**Researcher:** What is the target, and where does the binder sit?

**Modeller:** The target is an MmcQ/YjbR family DNA-binding protein. A nanobody is modelled against a patch of its helices, strands and loops that mixes acidic and nonpolar side chains. All structures and binding outcomes here come from computation, not measurement.

**Researcher:** The target sequence is: MTPDDVAAHAESLAGVKRKGTEARPAWYVRDRLVVRLDDPNTLVVRVPLERREALVARHPETFGVPPRMEAHHKVEAYLDVADARAVREAIDLAWQMQRH

The starting nanobody is: EVQLVESGGGLVQPGGSLRLSCAASGFTISSNFMSWVRQAPGKGLEWIGRIKRSGYTDYNPSLKSLVTISRDNSKNTLYLQMNSLRAEDTATYYCAKERSYGYPSSGPEYHAYWGQGTTVTVSS

Predicted starting complex, target first:
Amino acid sequence: MTPDDVAAHAESLAGVKRKGTEARPAWYVRDRLVVRLDDPNTLVVRVPLERREALVARHPETFGVPPRMEAHHKVEAYLDVADARAVREAIDLAWQMQRH
Amino acid sequence: EVQLVESGGGLVQPGGSLRLSCAASGFTISSNFMSWVRQAPGKGLEWIGRIKRSGYTDYNPSLKSLVTISRDNSKNTLYLQMNSLRAEDTATYYCAKERSYGYPSSGPEYHAYWGQGTTVTVSS
């Protein structure tokens, strides 16, 4: 999965706007973060803590939670090994949460 | 068997620089997230930073200007470069292998593997 694939999916969602720089883009709805690219391989997605456990358990190679992120409503995704469907589903969940 | 052996610690003067090494065996460092962590005497663990499988790094913001993490994949070795050392940087320094950043609910095999550490003393 590529950064362009992420951009295409995020920008297909209603009300999503690209912010940040070309190298570090971020996508927002209602000025609330949906997903951002921290580097060409590392994506950060806003997900509720109560749903994050299931995402990681189902796709342990795609998603990760570093110690500094444990208390935050976020998950990392690693595009080099990602299940692209799982990443798109996580972005959709973030969009649904943030648009309200 | 996974082994991590830190080296390069010692006594250094304030303002000095030091490069620590971590020799890894039993796995390939370039296929893993690798971290440096330190523990000052009587203190808890402090995360310094990591190098990801891709080679990108990120750091504890409070240490970012003082440290650089690198690796030599041909030697399966992780490095920590430290500059402008202060007395408060006196600690035992550990390298760590993250099995994955997966959610901890999957059990103990998701815990980091640690070396024995190397001690750095910054003293005038």
């Amino acid at each position: 999965m590529t950064p362009d694939d992420v951009a295409a999916h995020a920008e297909s969602l209603a009300g999503v706007k690209r912010k940040g720089t070309e190298a570090r883009p971020a996508w927002y709805v209602r000025d609330r973060l949906v997903v951002r690219l921290d580097d060409p391989n590392t994506l950060v997605v806003r997900v509720p803590l109560e749903r994050r456990e299931a995402l990681v358990a189902r796709h342990p190679e795609t998603f990760g939670v570093p110690p500094r992120m444990e208390a935050h409503h976020k998950v990392e995704a690693y595009l080099d090994v990602a299940d692209a469907r799982a990443v798109r589903e996580a972005i959709d969940l973030a969009w649904q949460m943030q648009r309200h | 068997e996974v082994q991590l052996v830190e080296s390069g610690g010692g006594l250094v003067q304030p303002g000095g620089s030091l490069r620590l090494s971590c020799a890894a065996s039993g796995f390939t460092i370039s296929s893993n997230f690798m971290s440096w962590v330190r523990q000052a005497p009587g203190k808890g663990l402090e995360w310094i930073g990591r190098i990801k499988r891709s080679g990108y790094t990120d750091y504890n913001p409070s240490l970012k200007s003082l440290v650089t993490i690198s690796r030599d994949n041909s030697k399966n070795t992780l490095y920590l470069q430290m500059n402008s050392l202060r007395a408060e940087d006196t600690a035992t320094y550990y390298c760590a292998k993250e099995r994955s950043y997966g959610y901890p609910s999957s059990g103990p095999e998701y815990h980091a593997y640690w070396g024995q550490g190397t001690t750095v003393t910054v003293s005038s």

Numbering sequentially along each chain, what touches what?

**Modeller:** In the binder's CDR2 loop, Arg50, Lys52, Arg53 and Asp58 form salt bridges with target Glu76, Asp39, Asp80 and Arg68, respectively. CDR1's Phe33 rests against target Tyr78, and CDR3's Tyr103 against target Glu53 and Val56. This design is our reference until a variant improves on it.

**Researcher:** What happens on changing binder arginine 50 to tyrosine and tyrosine 56 to histidine?

**Modeller:** Predicted binding is greatly reduced. Tyrosine cannot keep the salt bridge to target Glu76, and histidine offers target Asp39 and Pro40 a smaller ring. The variant has no reliable placement, and either change could be responsible.

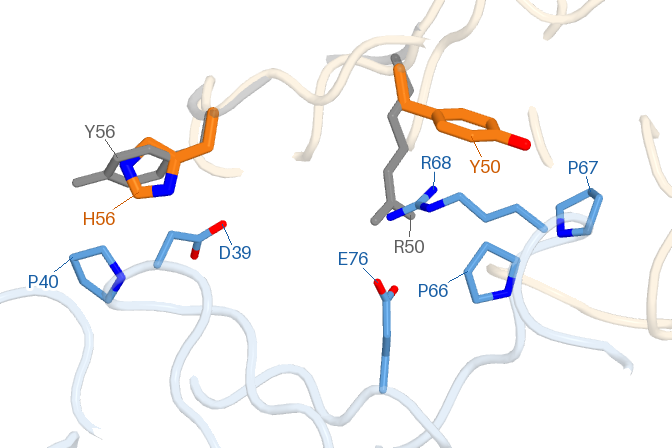
Arginine 50 to tyrosine and tyrosine 56 to histidine, overlaid on the earlier pose, with old side chains gray, new ones orange, and target residues including Asp39 and Glu76 blue. Dashes in these pictures mark polar contacts in a single prediction; the text follows the consensus of the predictions, so the two can differ.

**Researcher:** And tyrosine 101 to valine with tyrosine 103 to tryptophan, in CDR3?

**Modeller:** Predicted binding is essentially unchanged, so neither is kept. Position 101, previously without a stable contact, grazes target Val56 and Pro60. Position 103 trades its packing for glancing contacts with target Arg52, Glu53, Val65 and Glu70.

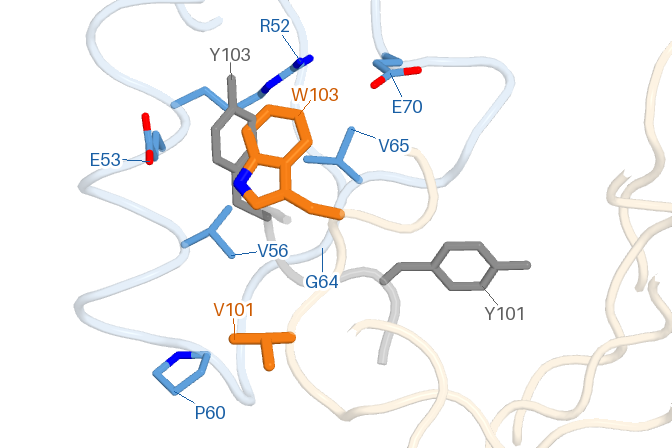
Tyrosine 101 to valine and tyrosine 103 to tryptophan, with target Glu53, Val56 and Pro60.

**Researcher:** What about lysine 52 to arginine?

**Modeller:** That sharply reduces predicted binding. The lysine pairs with target Asp39 and hydrogen-bonds to target Thr42. Arginine keeps the charge but leaves the pose uncertain, suggesting that its longer, broader side chain fits poorly.

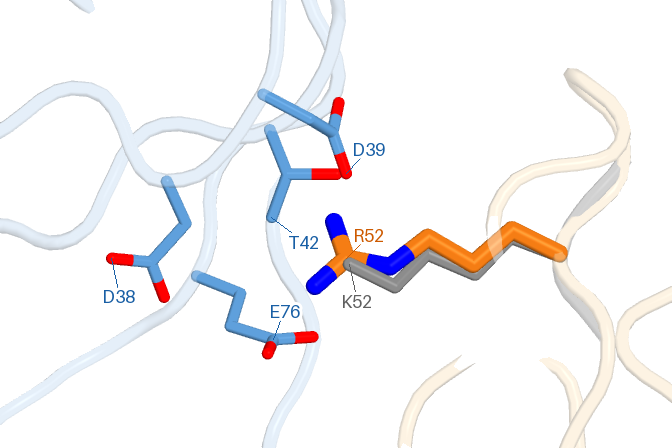
Lysine 52 to arginine, overlaid on the earlier pose near target Asp39 and Thr42.

**Researcher:** Serine 54 to glycine, together with serine 100 to proline?

**Modeller:** Predicted binding is improved, and this becomes the reference. Glycine only brushes target Asn41, where serine packs, and CDR3 position 100 has no lasting contact before or after. Loop shape may explain the gain, but neither change can be credited alone.

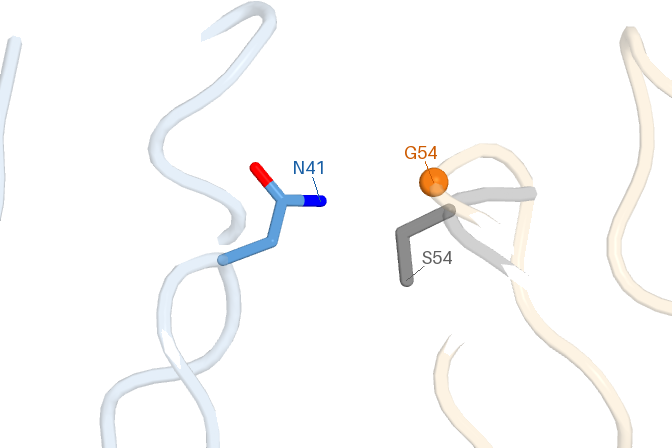
Serine 54 to glycine, beside target Asn41.

**Researcher:** How does arginine 53 to tyrosine fare?

**Modeller:** Predicted binding is strongly reduced, with no dependable pose. The arginine pairs with target Asp80 and lies against target Val81. A neutral ring probably cannot replace that charge pairing.

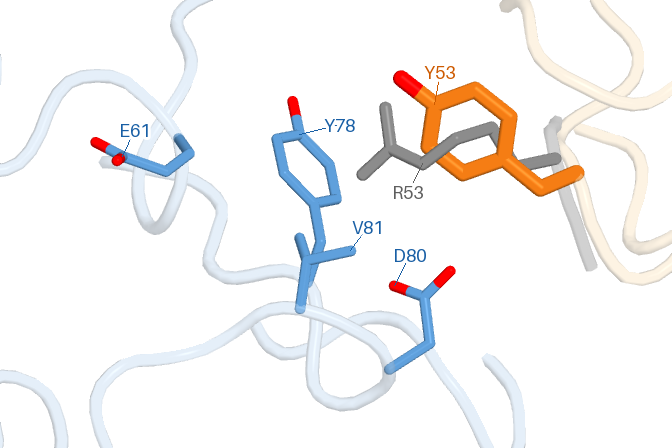
Arginine 53 to tyrosine, overlaid on the earlier pose near target Asp80 and Val81.

**Researcher:** Tyrosine 56 to arginine, plus tyrosine 103 to phenylalanine?

**Modeller:** The pair greatly reduces predicted binding, and the new contacts are uncertain. In the reference, Tyr56 covers target Asp39, Pro40 and Asn41, whereas Tyr103 just skims target Val65. Losing the ring at 56 seems the likelier cause, though it is not isolated here.

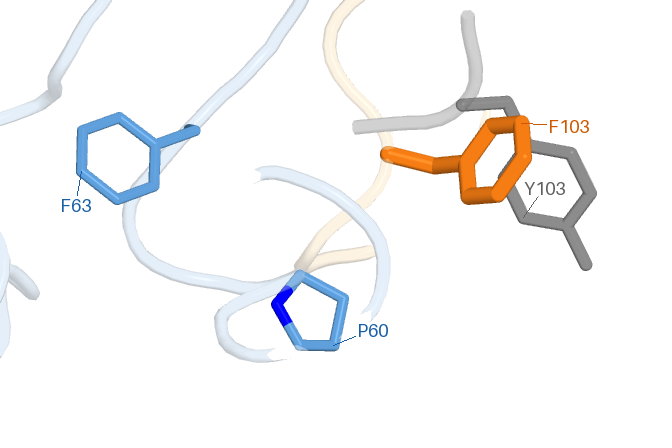
Tyrosine 103 to phenylalanine, overlaid on the earlier pose with target Pro60 and Phe63.

**Researcher:** What does proline 104 to tyrosine do in CDR3?

**Modeller:** It leaves predicted binding about the same, so proline stays. Both residues pack against target Glu53, and tyrosine adds a hydrogen bond to its backbone and contact with target Val56. Elsewhere, target Arg68 loses its salt bridge to binder Asp58 and its proximity to like-charged binder Arg50, while gaining a hydrogen bond to binder Tyr59's backbone. These shifts may cancel.

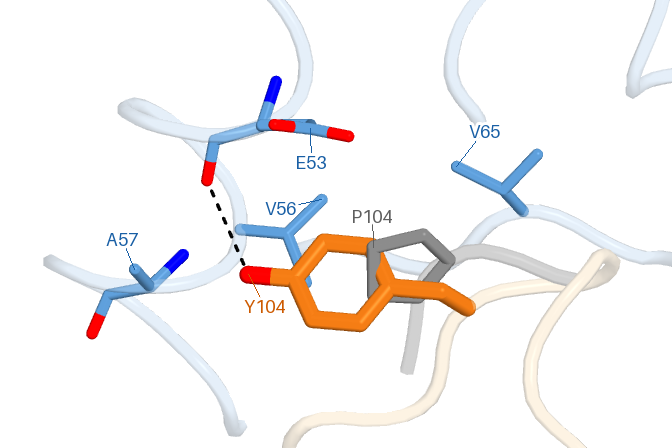
Proline 104 to tyrosine, with target Glu53 and Val56.

**Researcher:** And tyrosine 56 to threonine?

**Modeller:** Predicted binding is reduced, and the binder cannot be placed with confidence. Short, branched threonine probably cannot span target Asp39, Pro40 and Asn41 as the flat ring does.

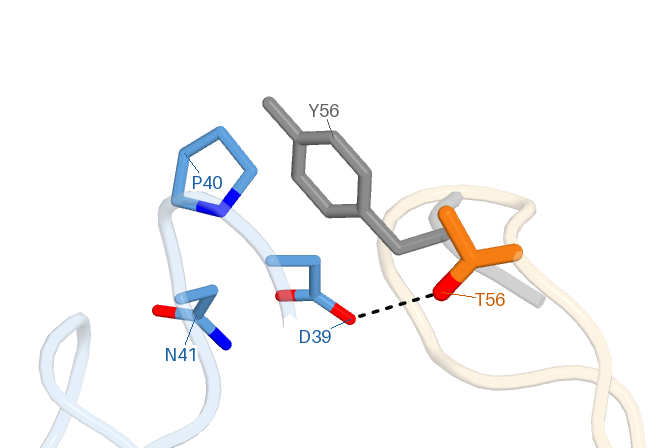
Tyrosine 56 to threonine, with target Asp39, Pro40 and Asn41.

**Researcher:** Arginine 50 to tyrosine, now with tyrosine 103 to methionine?

**Modeller:** Predicted binding is heavily reduced, without a trustworthy pose. Binder Arg50 pairs with target Glu76 and rests on Pro66, despite the target's positive Arg68 nearby, while binder Tyr103 makes only slight contact. Both variants carrying Tyr50 fare badly, which implicates the salt bridge, but each includes a second change.

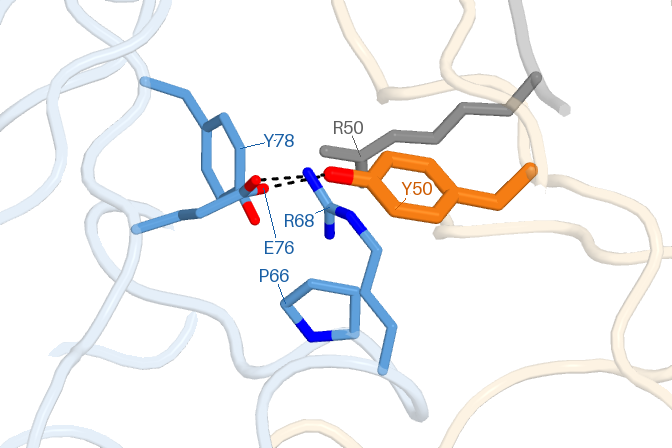
Arginine 50 to tyrosine, with target Pro66, Arg68 and Glu76.

**Researcher:** What about glycine 54 to leucine?

**Modeller:** This improves predicted binding and is carried forward. Where glycine hardly reaches target Asn41, leucine packs against both it and target Asp80, plausibly filling spare room at the interface.

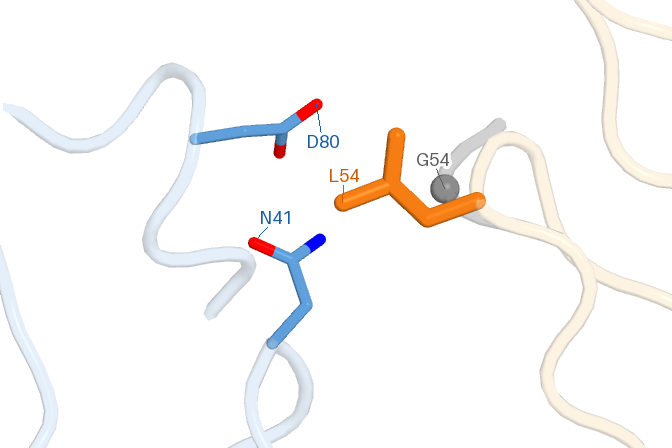
Glycine 54 to leucine, with target Asn41 and Asp80.

**Researcher:** Serine 105 to methionine, in CDR3?

**Modeller:** Predicted binding is effectively unchanged, and serine stays. Its faint contacts with target Val65 and Pro66 apparently matter little, since methionine makes no consistent contact at all.

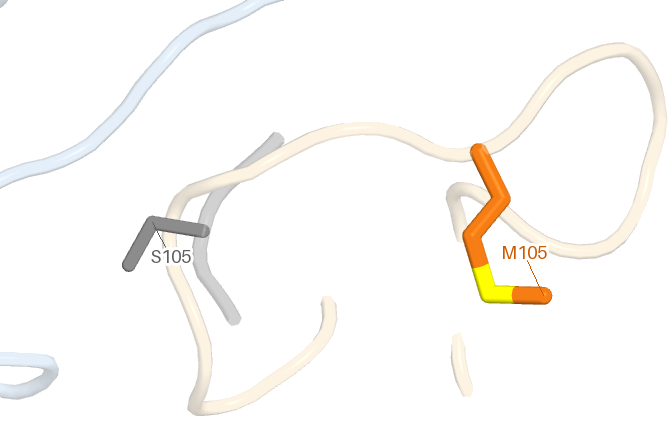
Serine 105 to methionine, with the old binder overlaid on the new pose.

**Researcher:** And histidine 111 to tyrosine?

**Modeller:** Predicted binding is improved, so Tyr111 joins the reference. Neither residue at this CDR3 position steadily touches the target, and the contacts do not explain the gain.

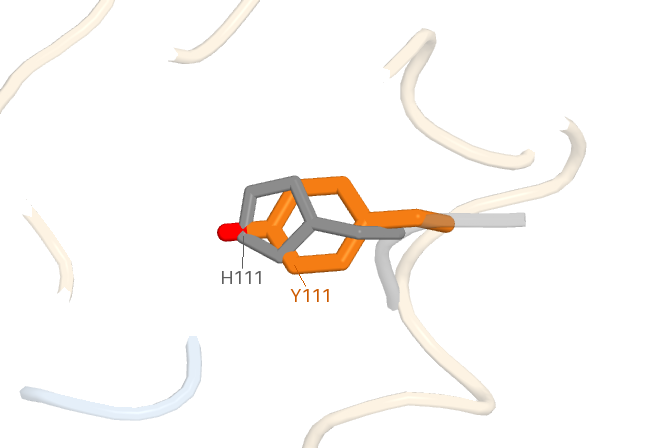
Histidine 111 to tyrosine, with no target residue near enough to draw.

**Researcher:** How about leucine 54 to serine?

**Modeller:** Predicted binding is reduced, so leucine remains. Both side chains meet target Asn41, but with serine, binder Tyr56 no longer does. Tyr56 has that contact alongside either glycine or leucine, so serine may subtly alter how the loop sits.

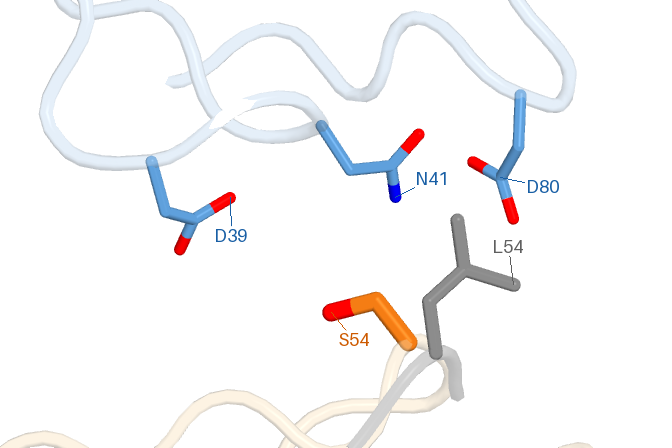
Leucine 54 to serine, with target Asp39, Asn41 and Asp80.

**Researcher:** Tyrosine 56 to tryptophan?

**Modeller:** Predicted binding is roughly unchanged, and the reference stands. Tryptophan still covers target Asp39 and Pro40 but misses Asn41. Set beside threonine, this suggests that an aromatic face matters more than that one contact.

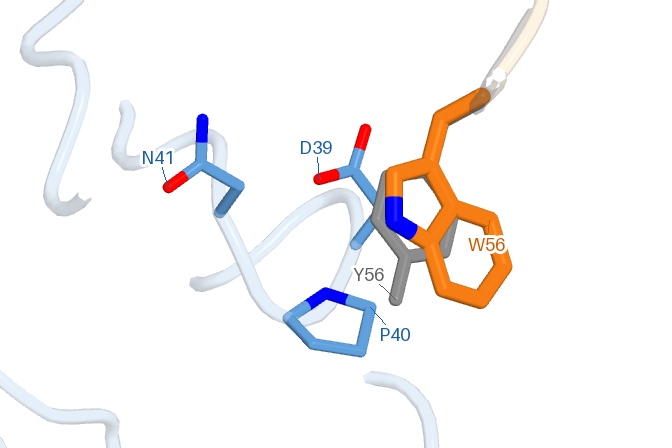
Tyrosine 56 to tryptophan, with target Asp39, Pro40 and Asn41.

**Researcher:** What follows from proline 100 to leucine?

**Modeller:** Predicted binding stays about level, and proline is retained. Either residue only grazes target Pro60, so proline's rigidity appears unnecessary here.

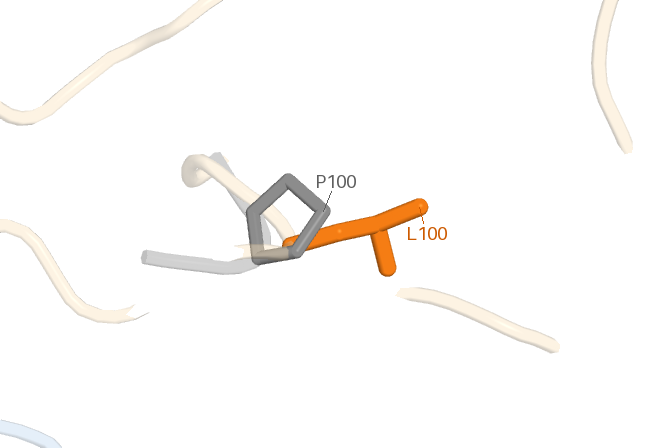
Proline 100 to leucine, with no target residue drawn.

**Researcher:** And aspartate 58 to proline with tyrosine 110 to leucine?

**Modeller:** Together they greatly reduce predicted binding and leave the placement unclear. Binder Asp58 pairs with target Arg68, although near the target's like-charged Glu76, and CDR3's Tyr110 lies across target Val65, Pro66 and Pro67. Proline removes a charge and constrains the backbone, while leucine removes a broad ring. Either could account for the loss.

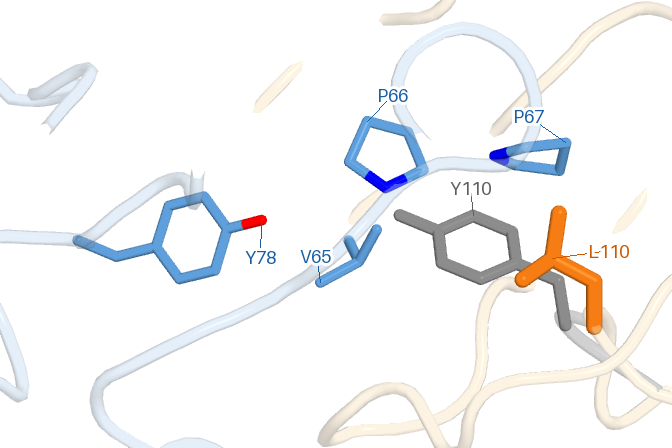
Tyrosine 110 to leucine, overlaid on the earlier pose near target Val65, Pro66 and Pro67.

**Researcher:** Which design comes out best overall?

**Modeller:** The one combining serine 54 to leucine, serine 100 to proline and histidine 111 to tyrosine. Its predicted binding is greatly improved over the start, with moderate confidence in the modelled interface.

Its sequence is: EVQLVESGGGLVQPGGSLRLSCAASGFTISSNFMSWVRQAPGKGLEWIGRIKRLGYTDYNPSLKSLVTISRDNSKNTLYLQMNSLRAEDTATYYCAKERPYGYPSSGPEYYAYWGQGTTVTVSS

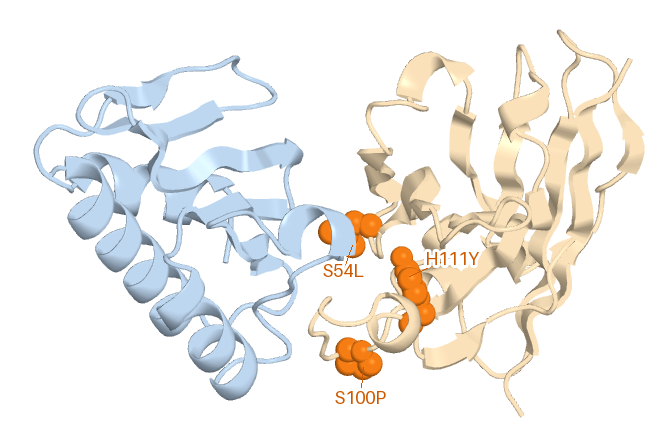
The final complex, with the target pale blue, the binder pale orange and side chains differing from the start as orange spheres.

**Researcher:** So what does this target want from a binder?

**Modeller:** The predictions favor a CDR2 that matches the target's charges: lysine at 52 for Asp39 and arginine at 53 for Asp80. Arginine at 50 for target Glu76 and aspartate at 58 for target Arg68 also look important, though that evidence comes from paired changes.

Around those charges, they favor tyrosine or tryptophan at 56 over target Asp39 and Pro40, and leucine at 54 against target Asn41. Binder Tyr111 is preferred for unclear reasons, and Tyr110 seems worth keeping on the target's nonpolar Val65 to Pro67 stretch. Binder Phe33 and Trp47 contact target Tyr78 and Arg68, respectively, but are never varied.

Binder positions 100, 101 and 103 to 105 appear more tolerant. The predictions argue against removing the CDR2 charges, shrinking the side chains at 54 or 56, or treating arginine as interchangeable with lysine at 52.